Client: My target is a VOC domain-containing protein from Alphaproteobacteria: MPKFINHVDHVAYLSSWENLDANIAHLEAVTGATLDRNEKPEQGAVICVDWSAGLEVVAPLPGGSPEGAALRARLESHGEGVVAVIYGVEDLEAHKAKLEAKGYEIGPLMGGERGEPWTNILLRERFGPPIMGTWTVFSEIDYDEGLIRYVDVKEMARAE

My starting design is a 76-residue minibinder: SLFFLYLQYMDLMPKNDPDDPETIKKAVEIDKSFAEKYPGEPPSDEDVASIVRYVVANFGLDVDPEEVIKQILKLR

Folding the sequences together gives this model.
């Protein structure tokens, strides 16, 4: 039986650095989320996330570093807003193989051993084909850790 | 990390640009830039191939991904 995604894990917004504080404040006020900020100079960005809420906001750091160039270019071409949707999967390599059998190209493996233990569990990822102008990411998530509510794909299909 | 290389290919490669030599030149510059910033963790040949194939296929670049890969790997 072909694998289906388990759930939409989170949505990532792209913010300019200049608007980040206001954008976070507005997002938190509307949703009740509390985003933890993590500056990542090696990625040229600040990454703000509330894992339980499924919300991420990324912004390029000021100063024009080469690491932030791609995010700055995306801001110039598309503005602020939803930039990616991240889909949770049980078996990333099996999901990749099924998409390749359909003729899609899937990106290289990202994450795993590159962060703190909890981010490695949540950030073992591959880029998939973009959907309606947004980036697509498939994230292999350790559903046994209980960090994220899990939905059995078969039970999703039987929801009547 | 590969995430930055990935993003650099997505935004720096010309989209729908018929100028194949310029696209290859930019891809080589991106690979060299990554190697200069991350000398302890350069992307493998397989990673480069995967990134280029992904970007060409998913962003509609008018280039042969195998030629781009060949030139990058030749110049590493």
């Amino acid at each position: 039986m072909p694998k289906f995604i388990n759930h939409v894990d989170h949505v990532a917004y792209l913010s300019s650095w200049e608007n980040l504080d206001a954008n976070i404040a507005h997002l938190e006020a509307v949703t009740g989320a509390t985003l933890d900020r993590n500056e990542k100079p090696e990625q040229g960005a600040v990454i703000c996330v509330d894992w339980s809420a499924g919300l991420e906001v990324v912004a390029p750091l000021p100063g024009g570093s080469p690491e932030g160039a791609a995010l700055r270019a995306r801001l110039e071409s598309h503005g602020e807003g939803v930039v990616a949707v991240i889909y949770g999967v049980e078996d990333l390599e099996a999901h990749k193989a099924k998409l390749e059998a359909k003729g899609y190209e899937i990106g290289p493996l990202m994450g795993g051993e590159r962060g703190e233990p909890w981010t490695n569990i949540l950030l073992r990822e591959r880029f998939g084909p973009p959907i309606m102008g947004t980036w697509t990411v498939f994230s292999e998530i350790d559903y046994d850790e209980g960090l994220i509510r899990y939905v059995d794909v078969k039970e999703m299909a039987r929801a009547e | 990390s590969l995430f930055f290389l990935y993003l650099q290919y997505m935004d720096l490669m010309p989209k729908n640009d018929p100028d194949d030599p310029e696209t290859i030149k930019k891809a080589v510059e991106i690979d060299k830039s990554f190697a200069e910033k991350y000398p302890g963790e350069p992307p493998s040949d397989e990673d480069v191939a995967s990134i280029v194939r992904y970007v060409v296929a998913n962003f509609g670049l008018d280039v042969d991904p195998e030629e781009v890969i060949k030139q990058i790997l030749k110049l590493r």

How does it sit?

Consultant: Binder helix 1 lays Phe3, Tyr6, Leu7 and Met10 across a hydrophobic patch that includes target Met110, Phe127 and Trp135. Helix 3 meets the target loops around Glu105 and Gly128. All structures and substitution effects here come from computed predictions, not measurements.

Client: What does Arg53Pro + Phe59Glu do to the binder?

Consultant: It is predicted to weaken binding. In helix 3, Arg53 grazes target Glu105 and Phe59 rests on target Pro130. The variant has no reliable placement; proline may disrupt the helix, and glutamate may suit a nonpolar contact poorly.

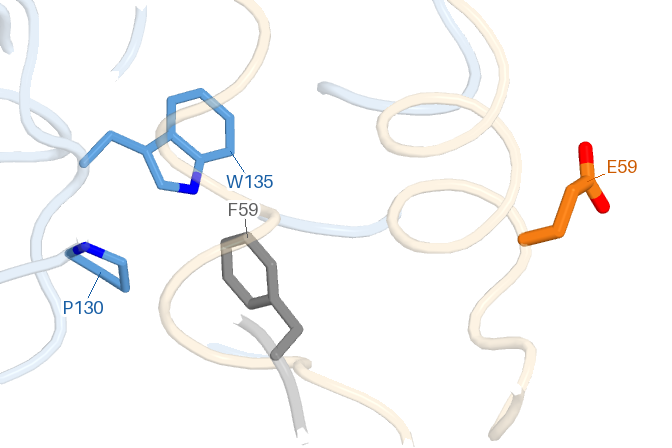
Phe59Glu, overlaid on the earlier pose near target Pro130 and Trp135, with the old side chain gray, the new orange and target residues blue. Only one of the repeated predictions is pictured each time, with dashes for its possible hydrogen bonds; the discussion ignores those that don't recur across predictions.

Client: And Tyr6Arg + Tyr54Asn?

Consultant: A predicted loss, with no dependable pose. Both tyrosines contact target Gly107 and Phe127, and Tyr54 hydrogen-bonds to the target's Gly128 backbone. The polar replacements probably cannot cover that surface as the rings do.

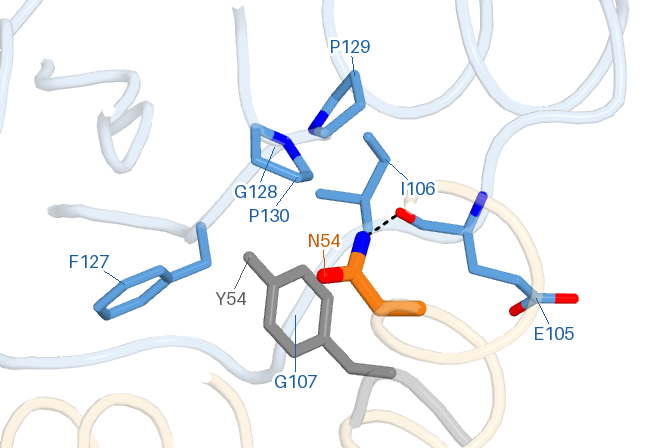
Tyr54Asn beside target Glu105, Phe127 and Gly128.

Client: What about Leu2Ala + Met10Leu + Arg53Met?

Consultant: That is predicted to be damaging. Leu2 and Arg53 only brush the target, whereas Met10 lies against target Trp135. Branched leucine may fit there less well, but the pose is uncertain and no substitution is isolated.

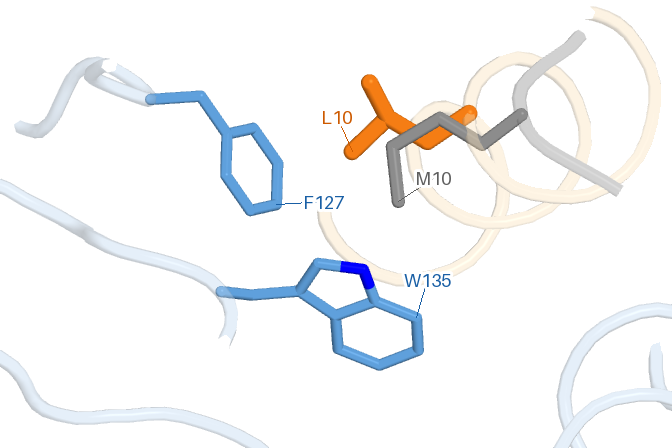
Met10Leu beside target Phe127 and Trp135.

Client: How does Phe3Leu + Phe4Tyr + Asp47Glu fare?

Consultant: The modelled interface improves, and this becomes the working design. Leu3 keeps target Met110 and Phe127, while Tyr4 keeps target Glu67 but leaves Glu42 and Gln43. In helix 3, Glu47 trades a marginal contact for a salt bridge with target Arg114, plausibly through its longer reach. Binder Gln8 and the binder's Glu41 backbone also gain hydrogen bonds, so the credit may be shared.

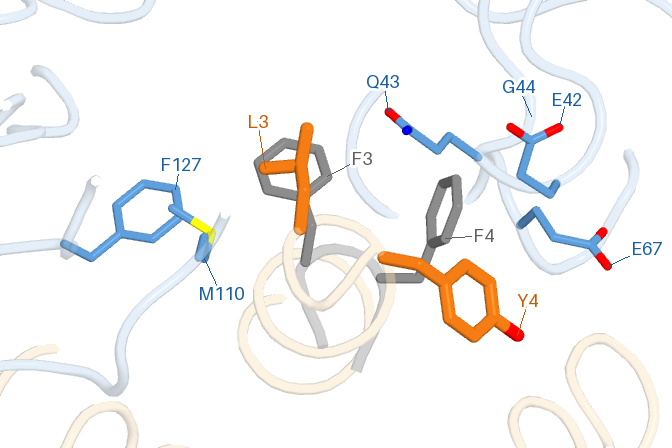
Phe4Tyr and Phe3Leu among target Glu42, Gln43, Glu67, Met110 and Phe127.

Client: What happens with Met10Trp + Asp11Leu + Ser50Thr?

Consultant: A large predicted loss. Met10 now sits against target Phe127 and Trp135, Asp11 against target Ala70, and Ser50 against target Pro108. Tryptophan may crowd the aromatic patch, though there is no trustworthy pose to confirm it.

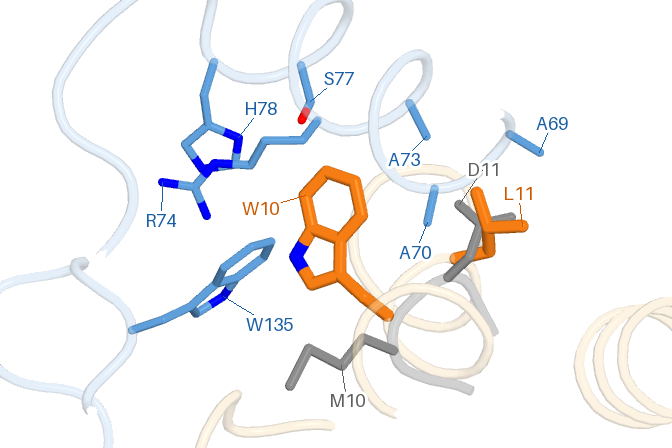
Met10Trp and Asp11Leu near target Ala70, Ala73 and Trp135.

Client: And Lys37Tyr + Tyr38His + Asn58Trp?

Consultant: Predicted binding weakens sharply, and the placement becomes uncertain. Three polar links are at stake: Lys37's salt bridge from helix 2 to target Glu67, and hydrogen bonds from Tyr38 and Asn58 to the target backbone at Glu42 and Glu105. Losing any could matter.

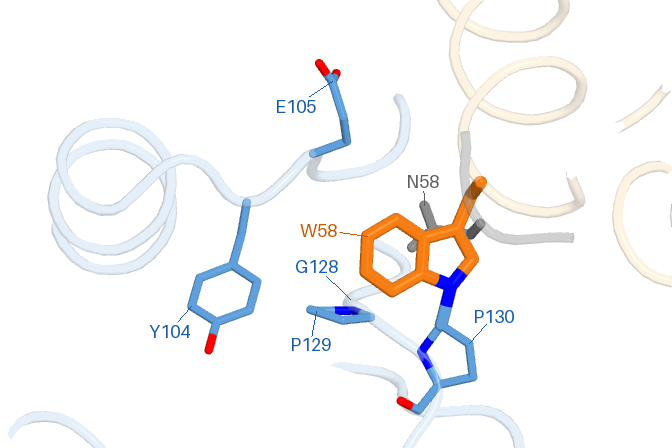
Asn58Trp beside target Glu105, Pro129 and Pro130.

Client: What about Leu2Phe + Tyr54Val?

Consultant: It is predicted to be very damaging, leaving no clear pose. Leu2 now contacts target Pro108 and Met110, while Tyr54 spans two target loops. Valine lacks tyrosine's reach and hydroxyl, a likely contributor.

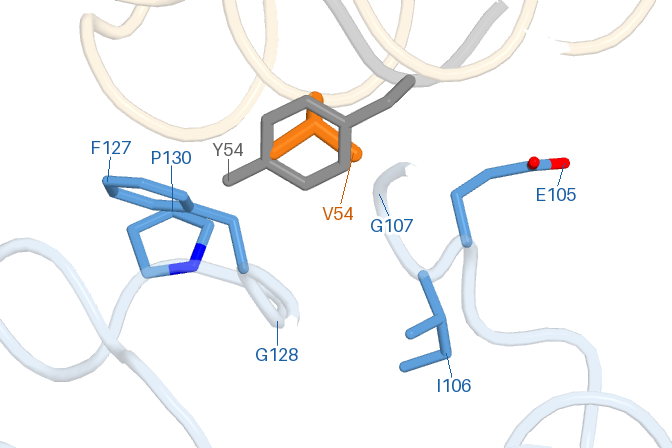
Tyr54Val beside target Glu105, Phe127 and Gly128.

Client: And Tyr6Leu + Gln8Ser?

Consultant: A large predicted gain, making this the working design. Leu6 keeps only target Phe127, giving up Gly107, Pro108 and Met110. Ser8 just grazes target Ala70, and both positions lose hydrogen bonds to the target backbone. Binder Leu7 now reaches target Phe127, so smaller side chains may let helix 1 settle better.

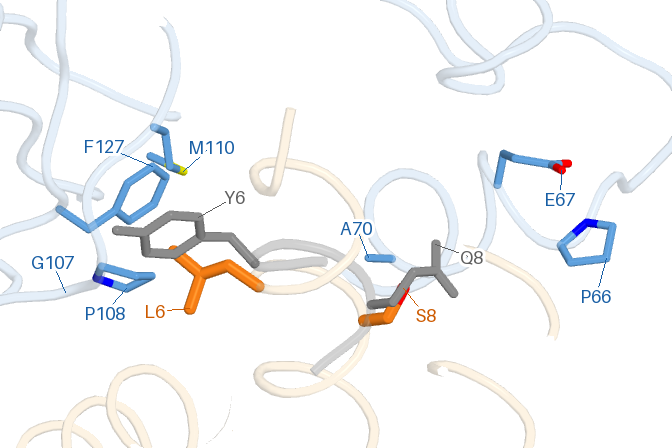
Tyr6Leu and Gln8Ser among target Pro66, Ala70, Pro108 and Phe127.

Client: How about Ser1Lys + Met10Val?

Consultant: The modelled interface deteriorates greatly, with no reliable pose. Ser1 has no lasting contact, so suspicion falls on Val10, perhaps too short for target Phe127 and Trp135 and less suited to a helix.

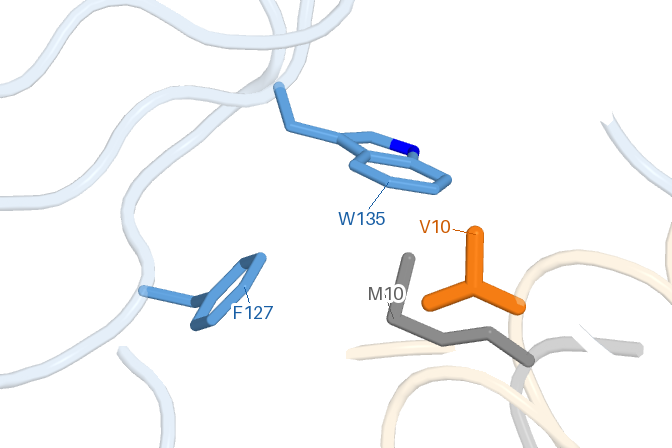
Met10Val beside target Phe127 and Trp135.

Client: What does Asp19Asn + Glu41Ser do?

Consultant: It is predicted to be advantageous, and both substitutions join the working design. They remove negative charges from binder loops, but neither position steadily touches the target before or after, so contacts don't explain the result.

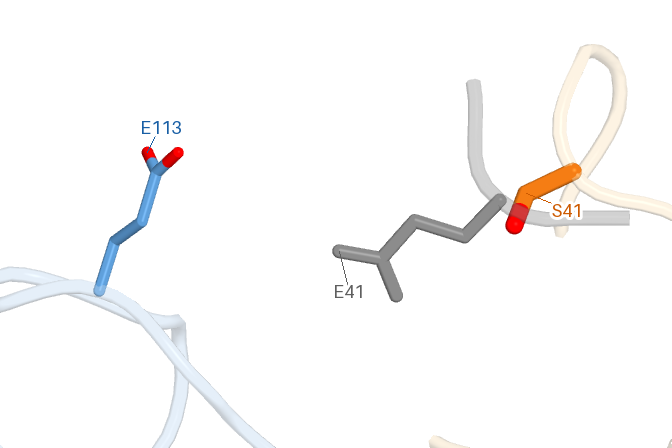
Glu41Ser shown with target Glu113.

Client: And Ser8Met + Lys15Trp?

Consultant: That is predicted to weaken binding greatly. In helix 1, Met8 brushes target Pro66 instead of Ala70, and Trp15 loses a faint contact with target Ala73. Binder Leu7 and Asn58 also lose target Phe127 and Pro129, respectively, suggesting that added bulk shifts the fit.

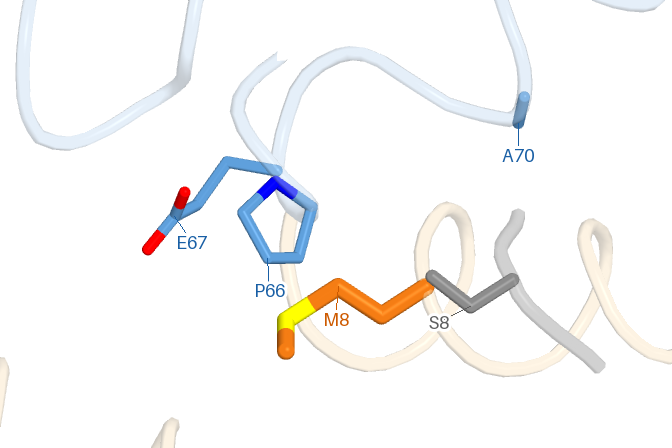
Ser8Met near target Pro66, Glu67 and Ala70.

Client: What about Pro14Leu + Phe59Tyr + Lys70Glu?

Consultant: It is predicted to be tolerated, with little change, so the working design stays. Tyr59 sits more fully on target Pro130, while binder Met10 loses target Phe127. The other two positions make no steady contact either way.

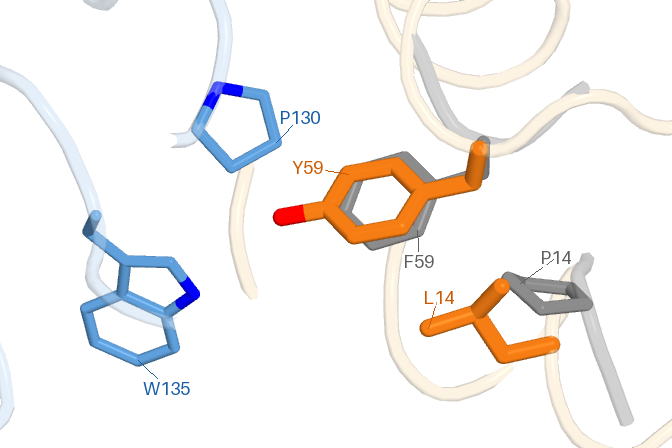
Phe59Tyr and Pro14Leu shown with target Pro130 and Trp135.

Client: How does Leu3Gly + Tyr4Leu + Ile51Leu fare?

Consultant: The predicted loss is large. Gly3 loses target Phe127 and hardly reaches Met110, Leu4 moves from target Glu67 to Gln43, and Leu51 keeps target Pro108. Glycine probably removes a hydrophobic anchor and loosens helix 1.

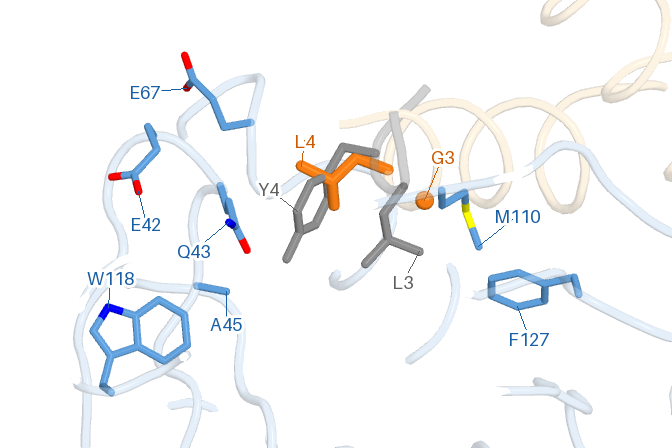
Tyr4Leu and Leu3Gly among target Gln43, Glu67, Met110 and Phe127.

Client: And Leu6Ile + Lys15Leu + Phe59Ile?

Consultant: The modelled interface deteriorates sharply. Ile6 adds target Pro108 and Met110, while Leu15 and Ile59 lose faint contacts with target Ala73 and Pro130. These changes don't readily explain so large a drop.

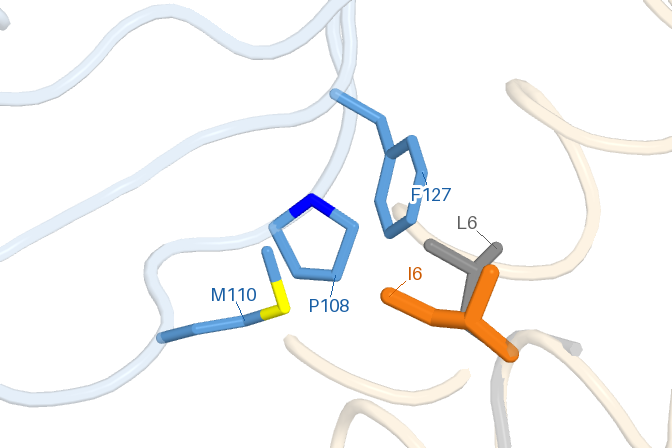
Leu6Ile beside target Pro108, Met110 and Phe127.

Client: What happens with Leu2Tyr + Lys37Arg + Asn58Asp?

Consultant: It is predicted to be highly damaging, without a credible pose. Aspartate lacks the amide donor that probably links Asn58 to the target's Glu105 backbone. Disturbing Leu2's packing on target Pro108 and Met110, or Lys37's salt bridge, could also contribute.

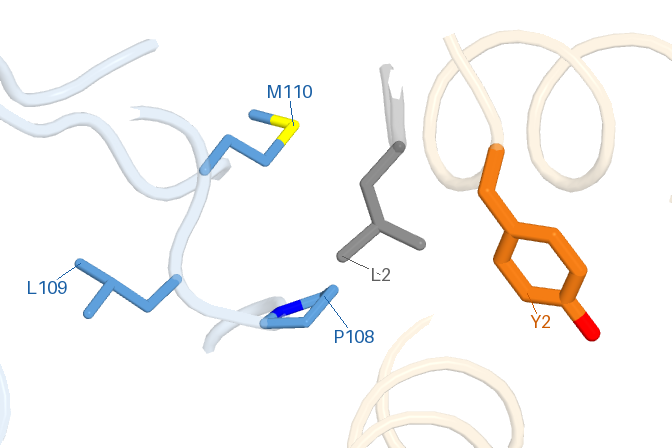
Leu2Tyr, overlaid on the earlier pose near target Pro108, Leu109 and Met110.

Client: What about Ala35Ser + Phe59Tyr?

Consultant: Predicted binding is much weaker. Position 35 has no steady contact before or after, and Tyr59 skims target Pro130 and now Trp135. Since an earlier variant tolerates Tyr59, serine may be unsettling helix 2, but contacts leave this unresolved.

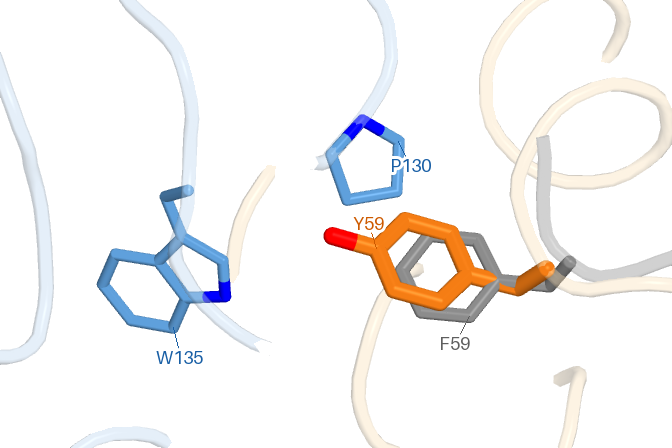
Phe59Tyr beside target Pro130 and Trp135.

Client: And Tyr9Leu + Phe59Tyr + Val63Ala?

Consultant: This is predicted to strengthen binding and becomes the working design. Tyr59 turns a glancing contact with target Pro130 into packing, and binder Leu6 gains target Met110. Positions 9 and 63 stay off the interface, yet Tyr59's mixed outcomes suggest they matter indirectly.

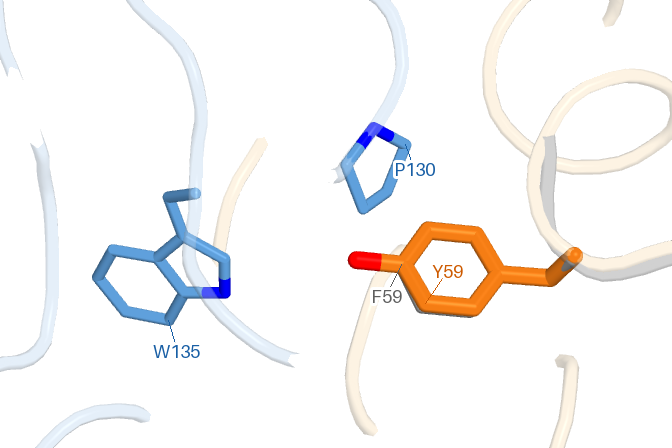
Phe59Tyr near target Pro130 and Trp135.

Client: How about Met10Glu + Tyr54Phe?

Consultant: A large predicted loss, with no dependable placement. Glu10 would put charge against target Phe127 and Trp135, and Phe54 lacks the hydroxyl for bonding to the target's Gly128 backbone. Either could be responsible.

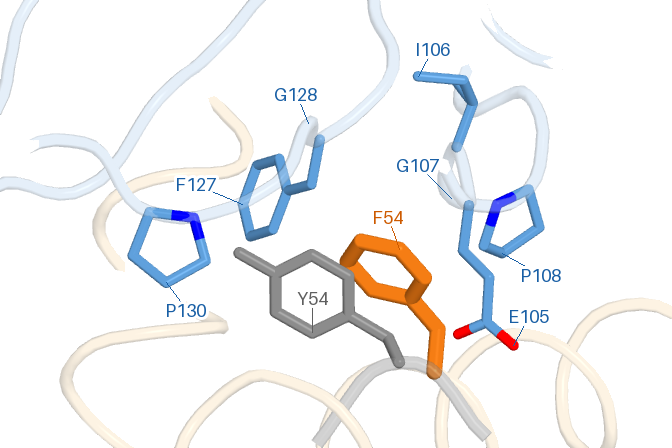
Tyr54Phe beside target Glu105, Phe127 and Gly128.

Client: Which design comes out best overall?

Consultant: The one carrying Phe3Leu + Phe4Tyr + Tyr6Leu + Gln8Ser + Tyr9Leu + Asp19Asn + Glu41Ser + Asp47Glu + Phe59Tyr + Val63Ala, a large predicted gain over the start: SLLYLLLSLMDLMPKNDPNDPETIKKAVEIDKSFAEKYPGSPPSDEEVASIVRYVVANYGLDADPEEVIKQILKLR

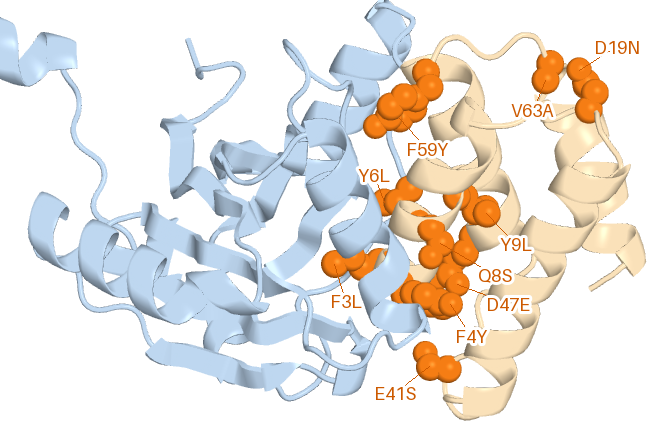
The final complex, with the target pale blue, the binder pale orange and side chains differing from the start as orange spheres.

Client: So what does this target want from a binder?

Consultant: On helix 1, the predictions favor leucines at 3, 6 and 7 and flexible Met10 against the target's Met110, Phe127 and Trp135 patch, with a small residue at binder position 8. On helix 3, they favor Tyr54 and Asn58, which combine packing with hydrogen bonds to the target backbone. Binder Lys37 pairs with target Glu67, and a ring at binder position 59 can cover target Pro130, depending on context.

They disfavor glycine at 3, bulk at 8, proline within helix 3, and replacing Met10, Tyr54 or Asn58, even conservatively. Because every variant combines substitutions, each single-position preference remains an inference.